An arginine stands out among the aspartates and glutamate of one helix in the target, a bacterial DUF86 domain-containing protein. The binding site spans this helix, a neighboring one and the loop between them.

The target sequence is: MDRDRAYIFDITEAARLALSYVDDLTLKDFLLDTRCQDAVIRRIEVNGEAARRVSSQTRELHPEIPWAAMIGMRNLMIHDYDDVDMDIVWDTVHRDLPELLALLDPLAPESKG

The binder, an antibody Fv, starts as: VH: EVQLQQSGAELVKPGASVKLSCTASGFTSTDYYLHWVKQRPEQGLEWIGRIHLEYGITKYDPKFQGKATITADTSSNSAYLQLSSLTSEDTAVYYCSRDESMWQLVYWGQGTLVTVSA VL: DIQMTQSPSSLSASLGGKVTITCKASQDLLMQLAWYQHKPGKGPRLLIHYVSSLAPGIPSRFSGSGSGRDYSFSISNLEPEDIATYYCLQFRKRWTFGGGTKLEIK

This is the structural model for those sequences.
Amino acid sequence: MDRDRAYIFDITEAARLALSYVDDLTLKDFLLDTRCQDAVIRRIEVNGEAARRVSSQTRELHPEIPWAAMIGMRNLMIHDYDDVDMDIVWDTVHRDLPELLALLDPLAPESKG
Amino acid sequence: EVQLQQSGAELVKPGASVKLSCTASGFTSTDYYLHWVKQRPEQGLEWIGRIHLEYGITKYDPKFQGKATITADTSSNSAYLQLSSLTSEDTAVYYCSRDESMWQLVYWGQGTLVTVSA
Amino acid sequence: DIQMTQSPSSLSASLGGKVTITCKASQDLLMQLAWYQHKPGKGPRLLIHYVSSLAPGIPSRFSGSGSGRDYSFSISNLEPEDIATYYCLQFRKRWTFGGGTKLEIK
Repeated sequence: MDRDRAYIFDITEAARLALSYVDDLTLKDFLLDTRCQDAVIRRIEVNGEAARRVSSQTRELHPEIPWAAMIGMRNLMIHDYDDVDMDIVWDTVHRDLPELLALLDPLAPESKG
Repeated sequence: EVQLQQSGAELVKPGASVKLSCTASGFTSTDYYLHWVKQRPEQGLEWIGRIHLEYGITKYDPKFQGKATITADTSSNSAYLQLSSLTSEDTAVYYCSRDESMWQLVYWGQGTLVTVSA
Repeated sequence: DIQMTQSPSSLSASLGGKVTITCKASQDLLMQLAWYQHKPGKGPRLLIHYVSSLAPGIPSRFSGSGSGRDYSFSISNLEPEDIATYYCLQFRKRWTFGGGTKLEIK
């Protein structure tokens, strides 16, 4: 079933959206922008939820993809929102998501035309 | 190639202070954290704290607040650990580590032995 | 503060065998849990990240599992190079290592 391809597309798009929200921002800008913070957190949550729904067979075929890390980042955002430092959220979107996209690129080559 | 080079061993007296260094090479970006970890032979590993190399934002384990001060020099790609009011409990090997994406401590320095002896 | 209880503190096993090490946290870790290997004279080495993800270059005979407060780490097909001390690390709230498990191989 191609539900896994749809979930992988959702993972990729959530990451791209989160990156687009911080485009041209510095960490200082991000720390002052609660609307952007909320939008980024929501994209990280969607990213990890889609990762959680990918089948175990697909995850086993692609062990290079950090499935557990995406799920873990989602869990942190949902549970610890009030306690998580926004510089950690910044690092997730600014540092981690570009590396994730590079790893996912071979699996979702037909996204956006 | 990424490398973390730490300063040499220290022999210091109780009550003194010491400043250890960790220099990263093989990086083009300072948008990373450097962590400090203490290892006593019989006590295992203890996380001391971290610093963002570019922004200078620090976080410490409460046990080390007042004992440890972590600073950075972005121009030399270095972080420093200052330990104050040294006692025998501070005798340990101190490691620096650079986190990789997703909070992975992949790169580690060779360790610096600090010996506190009267 | 999140407290980590790692067991056993030491163990001895035969080449080719399997060992399991556990960590129990005082709070749900939300999958923010890693496993490290430490040999004298060297910096620690990351083995497993986010409970179950193998770090690059780590062979599949290392594995991790768990959720909530209870986590385990296993090494199968033990080799002489596996003689080391192993630590769990929680990174949910300020970072805390477990007390360590010293592995000896007969």

All structures here are computed, and each effect comes from comparing how a prediction model rates the interfaces, not from measurement. Numbering runs sequentially along each chain. Binder residues are marked VH or VL, and unmarked residues belong to the target. Each step modifies the baseline, the best design so far.

What happens with VL Y50R and VL S53D in CDR-L2, where the tyrosine rests on Ala68, Ala69 and Gly72 and the serine grazes Ala68? Predicted affinity decreases sharply, and the pair is dropped. The binder cannot be placed reliably, so there are no new contacts to read. Charged groups may suit this small-residue, nonpolar patch poorly, but neither change is tested alone.

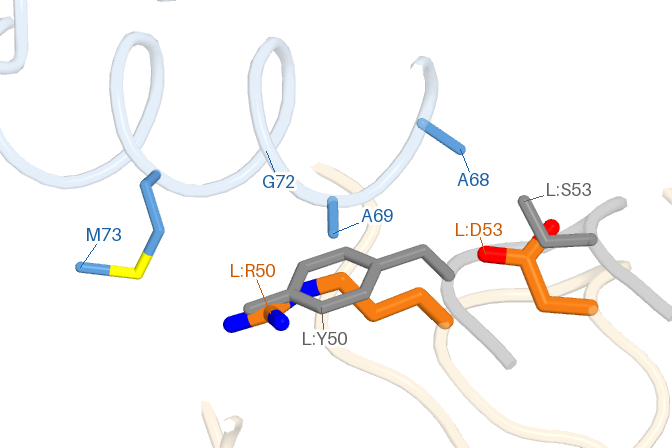
VL Y50R and VL S53D near Ala68, Ala69 and Gly72, with old side chains gray, new ones orange and target residues blue. Here and below, any dashes link polar atoms that lie close in one sampled model; the discussion ignores those that don't recur across predictions.

In CDR-H3, VH Met102 lies against Pro66, Ala69 and Asp96, with a backbone hydrogen bond to Asp96. How does VH M102I fare? It comes out behind in the prediction, so methionine stays. Isoleucine keeps the other contacts but misses Pro66, and VL Met31 loses Ala68 and Ile71. The shorter, branched side chain probably lacks reach.

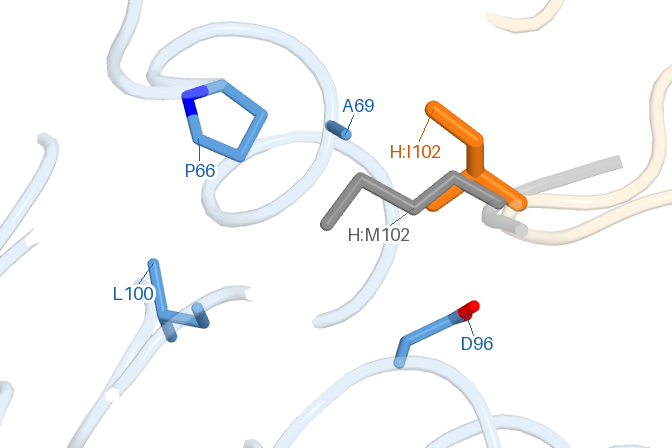
VH M102I with target Pro66, Ala69, Asp96 and Leu100.

What does VL Q32F do in CDR-L1, where glutamine hydrogen-bonds to the backbone of Gly72? It is predicted to strengthen binding and joins the baseline. The phenylalanine covers Gly72, Met73 and Leu76, while VH Trp103 gains contact with Met73 and a hydrogen bond to Thr92. Burying this nonpolar patch seems to outweigh losing both the glutamine's bond and the salt bridge from VL Lys93 to Asp83.

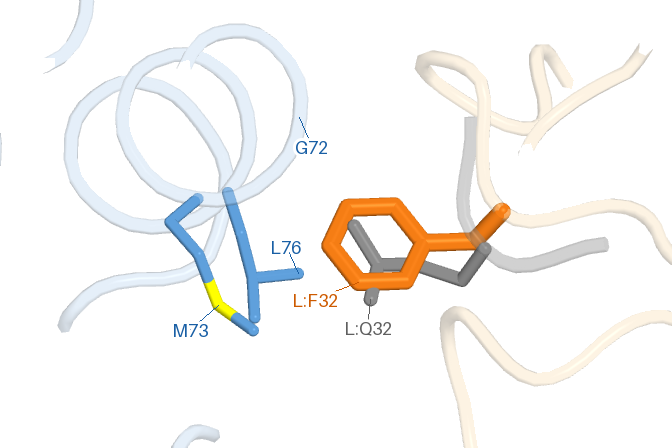
VL Q32F beside target Gly72, Met73 and Leu76.

VH Tyr33 in CDR-H1 hydrogen-bonds to Asp87 and touches Ile88, while VH Tyr55 in CDR-H2 leans on Leu27. What follows from VH Y33F with VH Y55G? The pair is predicted to be harmless, but brings no gain and is not kept. Phenylalanine meets Asp87, Ile88 and Asp91, and glycine hardly reaches Leu27. New packing, including VH His52 against Asp87 and Asp91, may offset the losses.

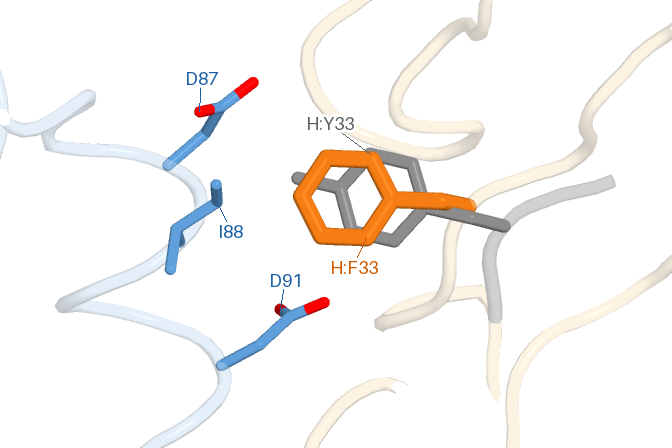
VH Y33F with target Asp87, Ile88 and Asp91.

How does VH R50Y affect CDR-H2, whose arginine forms a salt bridge with Asp85 and contacts Ile88? Predicted affinity decreases, and the baseline stands. The tyrosine finds no stable partner, and VH Tyr33 loses its hold on Asp87 and Ile88. A positive charge likely suits this acidic stretch better than a neutral ring.

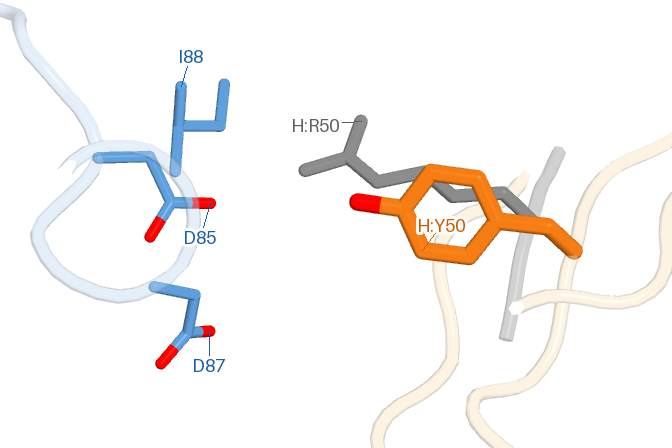
VH R50Y near target Asp85, Asp87 and Ile88.

VH Met102 now sits against Ala69, Met73 and Asp96. What is the effect of VH M102G? It is predicted to weaken binding greatly and is discarded. Only the backbone hydrogen bond to Asp96 survives at this position. That suggests the side chain's packing matters, though glycine may also loosen the loop.

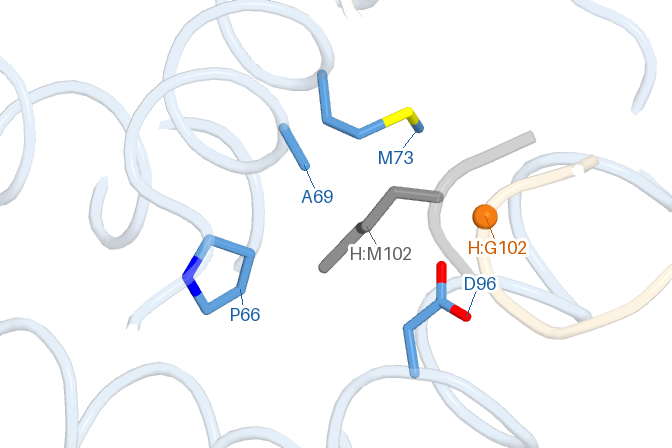
VH M102G with target Pro66, Ala69, Met73 and Asp96.

VH Asp31 in CDR-H1 lies near the like-charged Asp91 and makes a backbone hydrogen bond to Arg95, which VH Glu100 in CDR-H3 only brushes. What do VH D31R and VH E100G do together? Predicted affinity increases, and both are carried forward. The arginine keeps the backbone bond and rests on His94, while the glycine adds its own backbone bond to Arg95. Removing negative charge near an acidic helix may help, as may the added bond, but the credit cannot be divided.

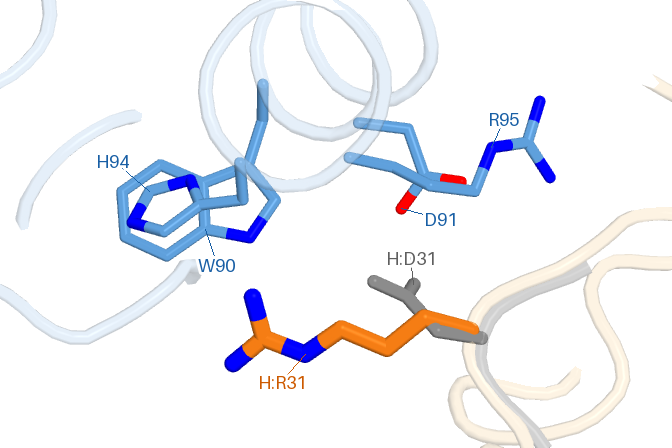
VH D31R beside target Trp90, Asp91, His94 and Arg95.

What about VH Y33R, replacing a ring that hydrogen-bonds to Asp87 and the Ile88 backbone while lying on Ile88 and Asp91? It comes out far behind in the prediction, so tyrosine remains. Arginine forms a salt bridge with Asp91 but approaches the positive Arg95, and VH Met102 and VH Trp103 lose their hydrogen bonds. Repulsion and lost ring packing probably cost more than the bridge returns.

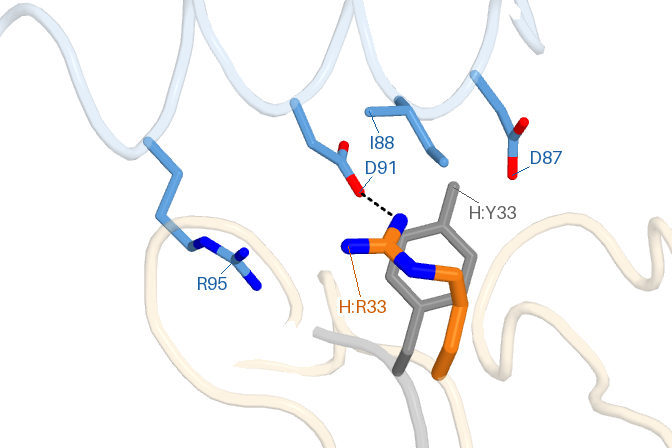
VH Y33R with target Asp87, Ile88, Asp91 and Arg95.

VH Ile57 in CDR-H2 touches Asp87, and VL Arg92 in CDR-L3 forms a salt bridge with Asp80. Where do VH I57R and VL R92D lead? The pair is predicted to be very harmful and is set aside. The new arginine pairs with Asp87, but the aspartate merely skims Leu76, and VH Tyr33 loses hydrogen bonds. Giving up the Asp80 bridge is a plausible cause, though this step does not isolate it.

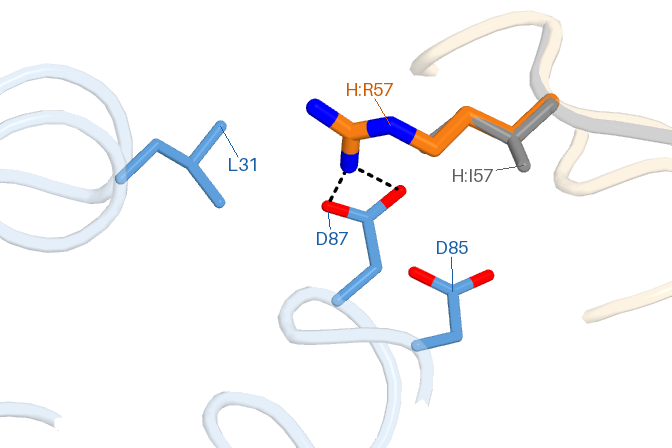
VH I57R near target Leu31, Asp85 and Asp87, with the old binder overlaid on the new pose.

What if VL R92W alone replaces the arginine that pairs with Asp80? Predicted affinity decreases steeply, and the arginine stays. Tryptophan spreads over Asn75, Leu76, His79 and Asp80, while VH Met102 loses Pro66 and Met73. Broader packing apparently cannot substitute for charge pairing here.

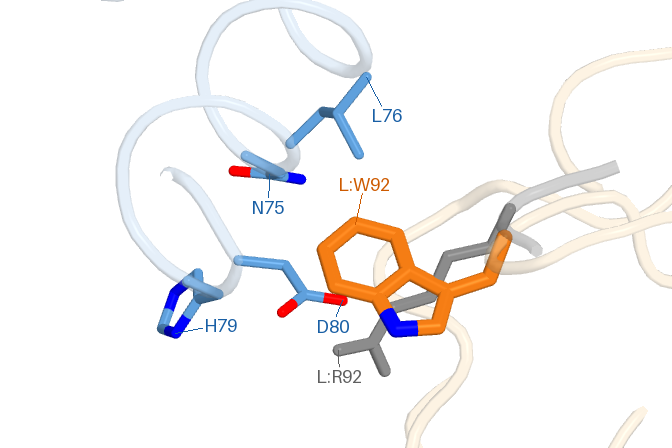
VL R92W with target Asn75, Leu76, His79 and Asp80.

In CDR-L1, VL Leu30 nestles against Asn75 and His79. How does VL L30Q compare? It is predicted to weaken binding substantially and is not adopted. Glutamine touches the same residues, so the local contacts do not explain the result. A polar amide may be costlier to bury, and packing losses elsewhere, at Ala68, Met73 and His94, could contribute.

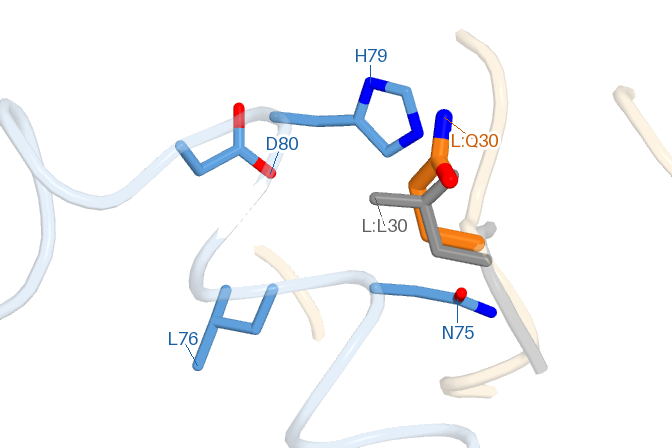
VL L30Q beside target Asn75, Leu76, His79 and Asp80.

What comes of VH S101D with VL L30F, given that the CDR-H3 serine hydrogen-bonds to Glu99 and the leucine contacts Asn75 and His79? The design falls far behind in the prediction, leaving the baseline intact. Phenylalanine retains the leucine's partners, whereas aspartate trades the hydrogen bond for a place near the negative Asp96 and Glu99. Repulsion is a likely reason, although the larger ring may share the blame.

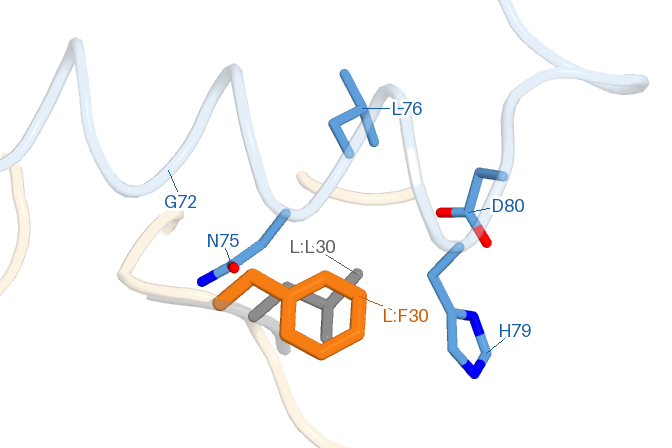
VL L30F with target Gly72, Asn75, Leu76, His79 and Asp80.

VH His52 in CDR-H2 hydrogen-bonds to Asp91, as VH Ser101 does to Glu99. How do VH H52N and VH S101K turn out? Together they are predicted to be harmful, and neither is kept. Asparagine preserves the Asp91 bond, but lysine makes only glancing contact with Asp96, Glu99 and Leu103. VH Met102 also loses Met73 and its bond to Asp96, so the pair may unsettle CDR-H3.

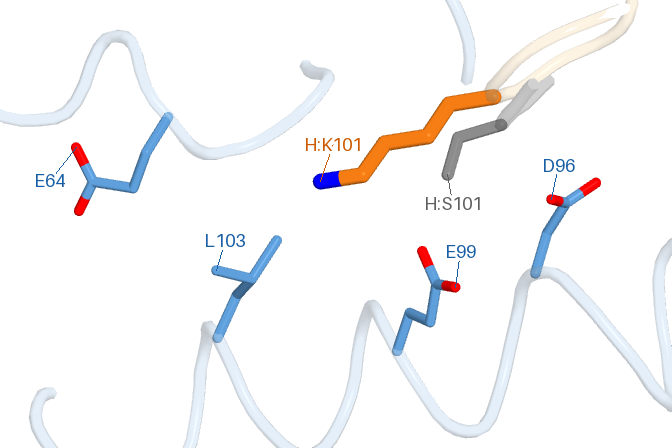
VH S101K near target Glu64, Asp96, Glu99 and Leu103.

What happens when VH W103V replaces the CDR-H3 tryptophan that presses on Met73, Leu76 and Ile88 and hydrogen-bonds to Thr92? There is a large decrease in predicted affinity, so tryptophan is retained. Valine makes no lasting contact with the target. It is presumably too short to span the two helices, and its side chain cannot donate a hydrogen bond.

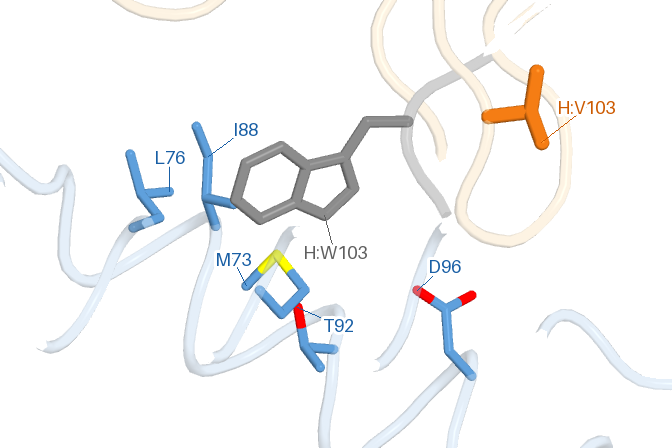
VH W103V with target Met73, Leu76, Ile88 and Thr92.

Salt bridges link VH Lys59 in CDR-H2 to Asp85 and VH Asp99 in CDR-H3 to Arg95. What results from VH K59R plus VH D99E? Predicted affinity is essentially unchanged, and the baseline holds. Both bridges persist, though VH Arg31 loses its contacts with His94 and Arg95. Charge may matter more than exact shape at these two positions.

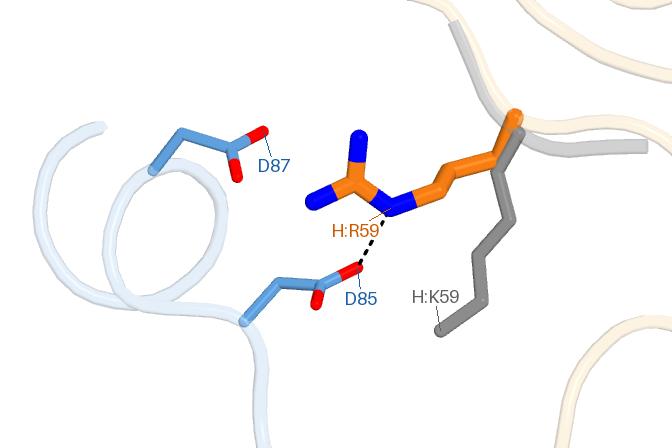
VH K59R beside target Asp85 and Asp87.

How do VH S101L and VL F32W fare, replacing the serine bonded to Glu99 and the ring on Gly72, Met73 and Leu76? They are predicted to weaken binding and are left out. Leucine touches Pro66, Asp96 and Glu99 without the hydrogen bond, while tryptophan keeps the ring's contacts and bonds to the Gly72 backbone. Covering acidic groups with leucine may be costly, or the larger ring may fit less well; the two cannot be separated.

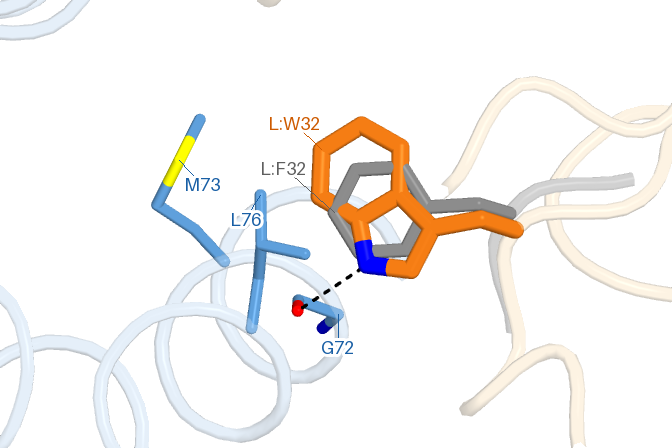
VL F32W with target Gly72, Met73 and Leu76.

What does VL R92H do in place of the arginine bridging to Asp80? It comes out well behind in the prediction and is rejected. Histidine hydrogen-bonds to Asp80, but it is shorter and mostly neutral. Taken with the large losses in the tryptophan and aspartate designs, this points to a need for a long, positive side chain.

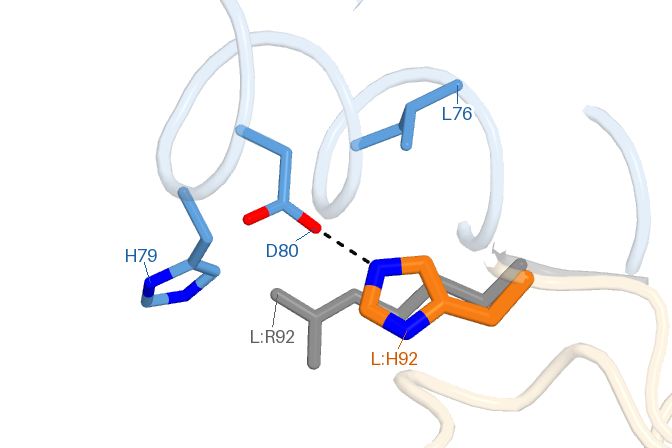
VL R92H near target Leu76, His79 and Asp80.

VH Met102 currently contacts Pro66, Ala69, Met73 and Asp96. What does VH M102Y bring? The change is predicted to be helpful and enters the baseline. Tyrosine keeps those partners and the backbone bond to Asp96, and also reaches Thr92. A large ring probably fills the space between the helices more fully, consistent with the setbacks for isoleucine and glycine.

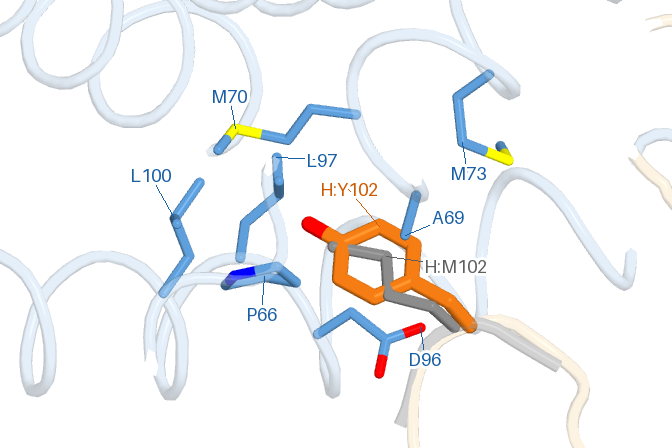
VH M102Y with target Pro66, Ala69, Met73 and Asp96.

The best design overall carries VH D31R, VH E100G, VH M102Y and VL Q32F, and comes out far ahead of the start in the prediction, with a confidently modelled interface.

Its sequence is: VH: EVQLQQSGAELVKPGASVKLSCTASGFTSTRYYLHWVKQRPEQGLEWIGRIHLEYGITKYDPKFQGKATITADTSSNSAYLQLSSLTSEDTAVYYCSRDGSYWQLVYWGQGTLVTVSA VL: DIQMTQSPSSLSASLGGKVTITCKASQDLLMFLAWYQHKPGKGPRLLIHYVSSLAPGIPSRFSGSGSGRDYSFSISNLEPEDIATYYCLQFRKRWTFGGGTKLEIK

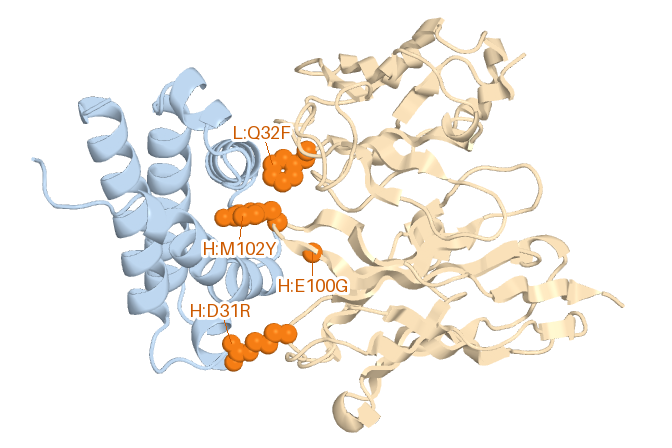
The whole final complex, with the target pale blue, the binder pale orange and side chains that differ from the start as orange spheres.

Against this target, the predictions favor an aromatic core around Met73: phenylalanine at VL 32 over Gly72 and Leu76, tyrosine at VH 102 reaching from Pro66 to Thr92, and tryptophan at VH 103 spanning Leu76 and Ile88. Beside it, they favor a ring at VH 33 against Ile88 and leucine at VL 30 against Asn75 and His79.

Around that core, they favor matched charges, most clearly arginine at VL 92 for Asp80 and at VH 50 for Asp85. A positive residue at VH 59 and a negative one at VH 99 appear to tolerate conservative swaps. Evidence from paired changes also supports arginine at VH 31 with glycine at VH 100, serine at VH 101 for its bond to Glu99, and uncharged residues at VL 50 and VL 53.

The predictions argue against shrinking the core side chains, placing acids beside Asp96 and Glu99, or putting a positive charge at VH 33 near Arg95. They also argue against trading the Asp80 salt bridge for extra packing or a neutral hydrogen bond.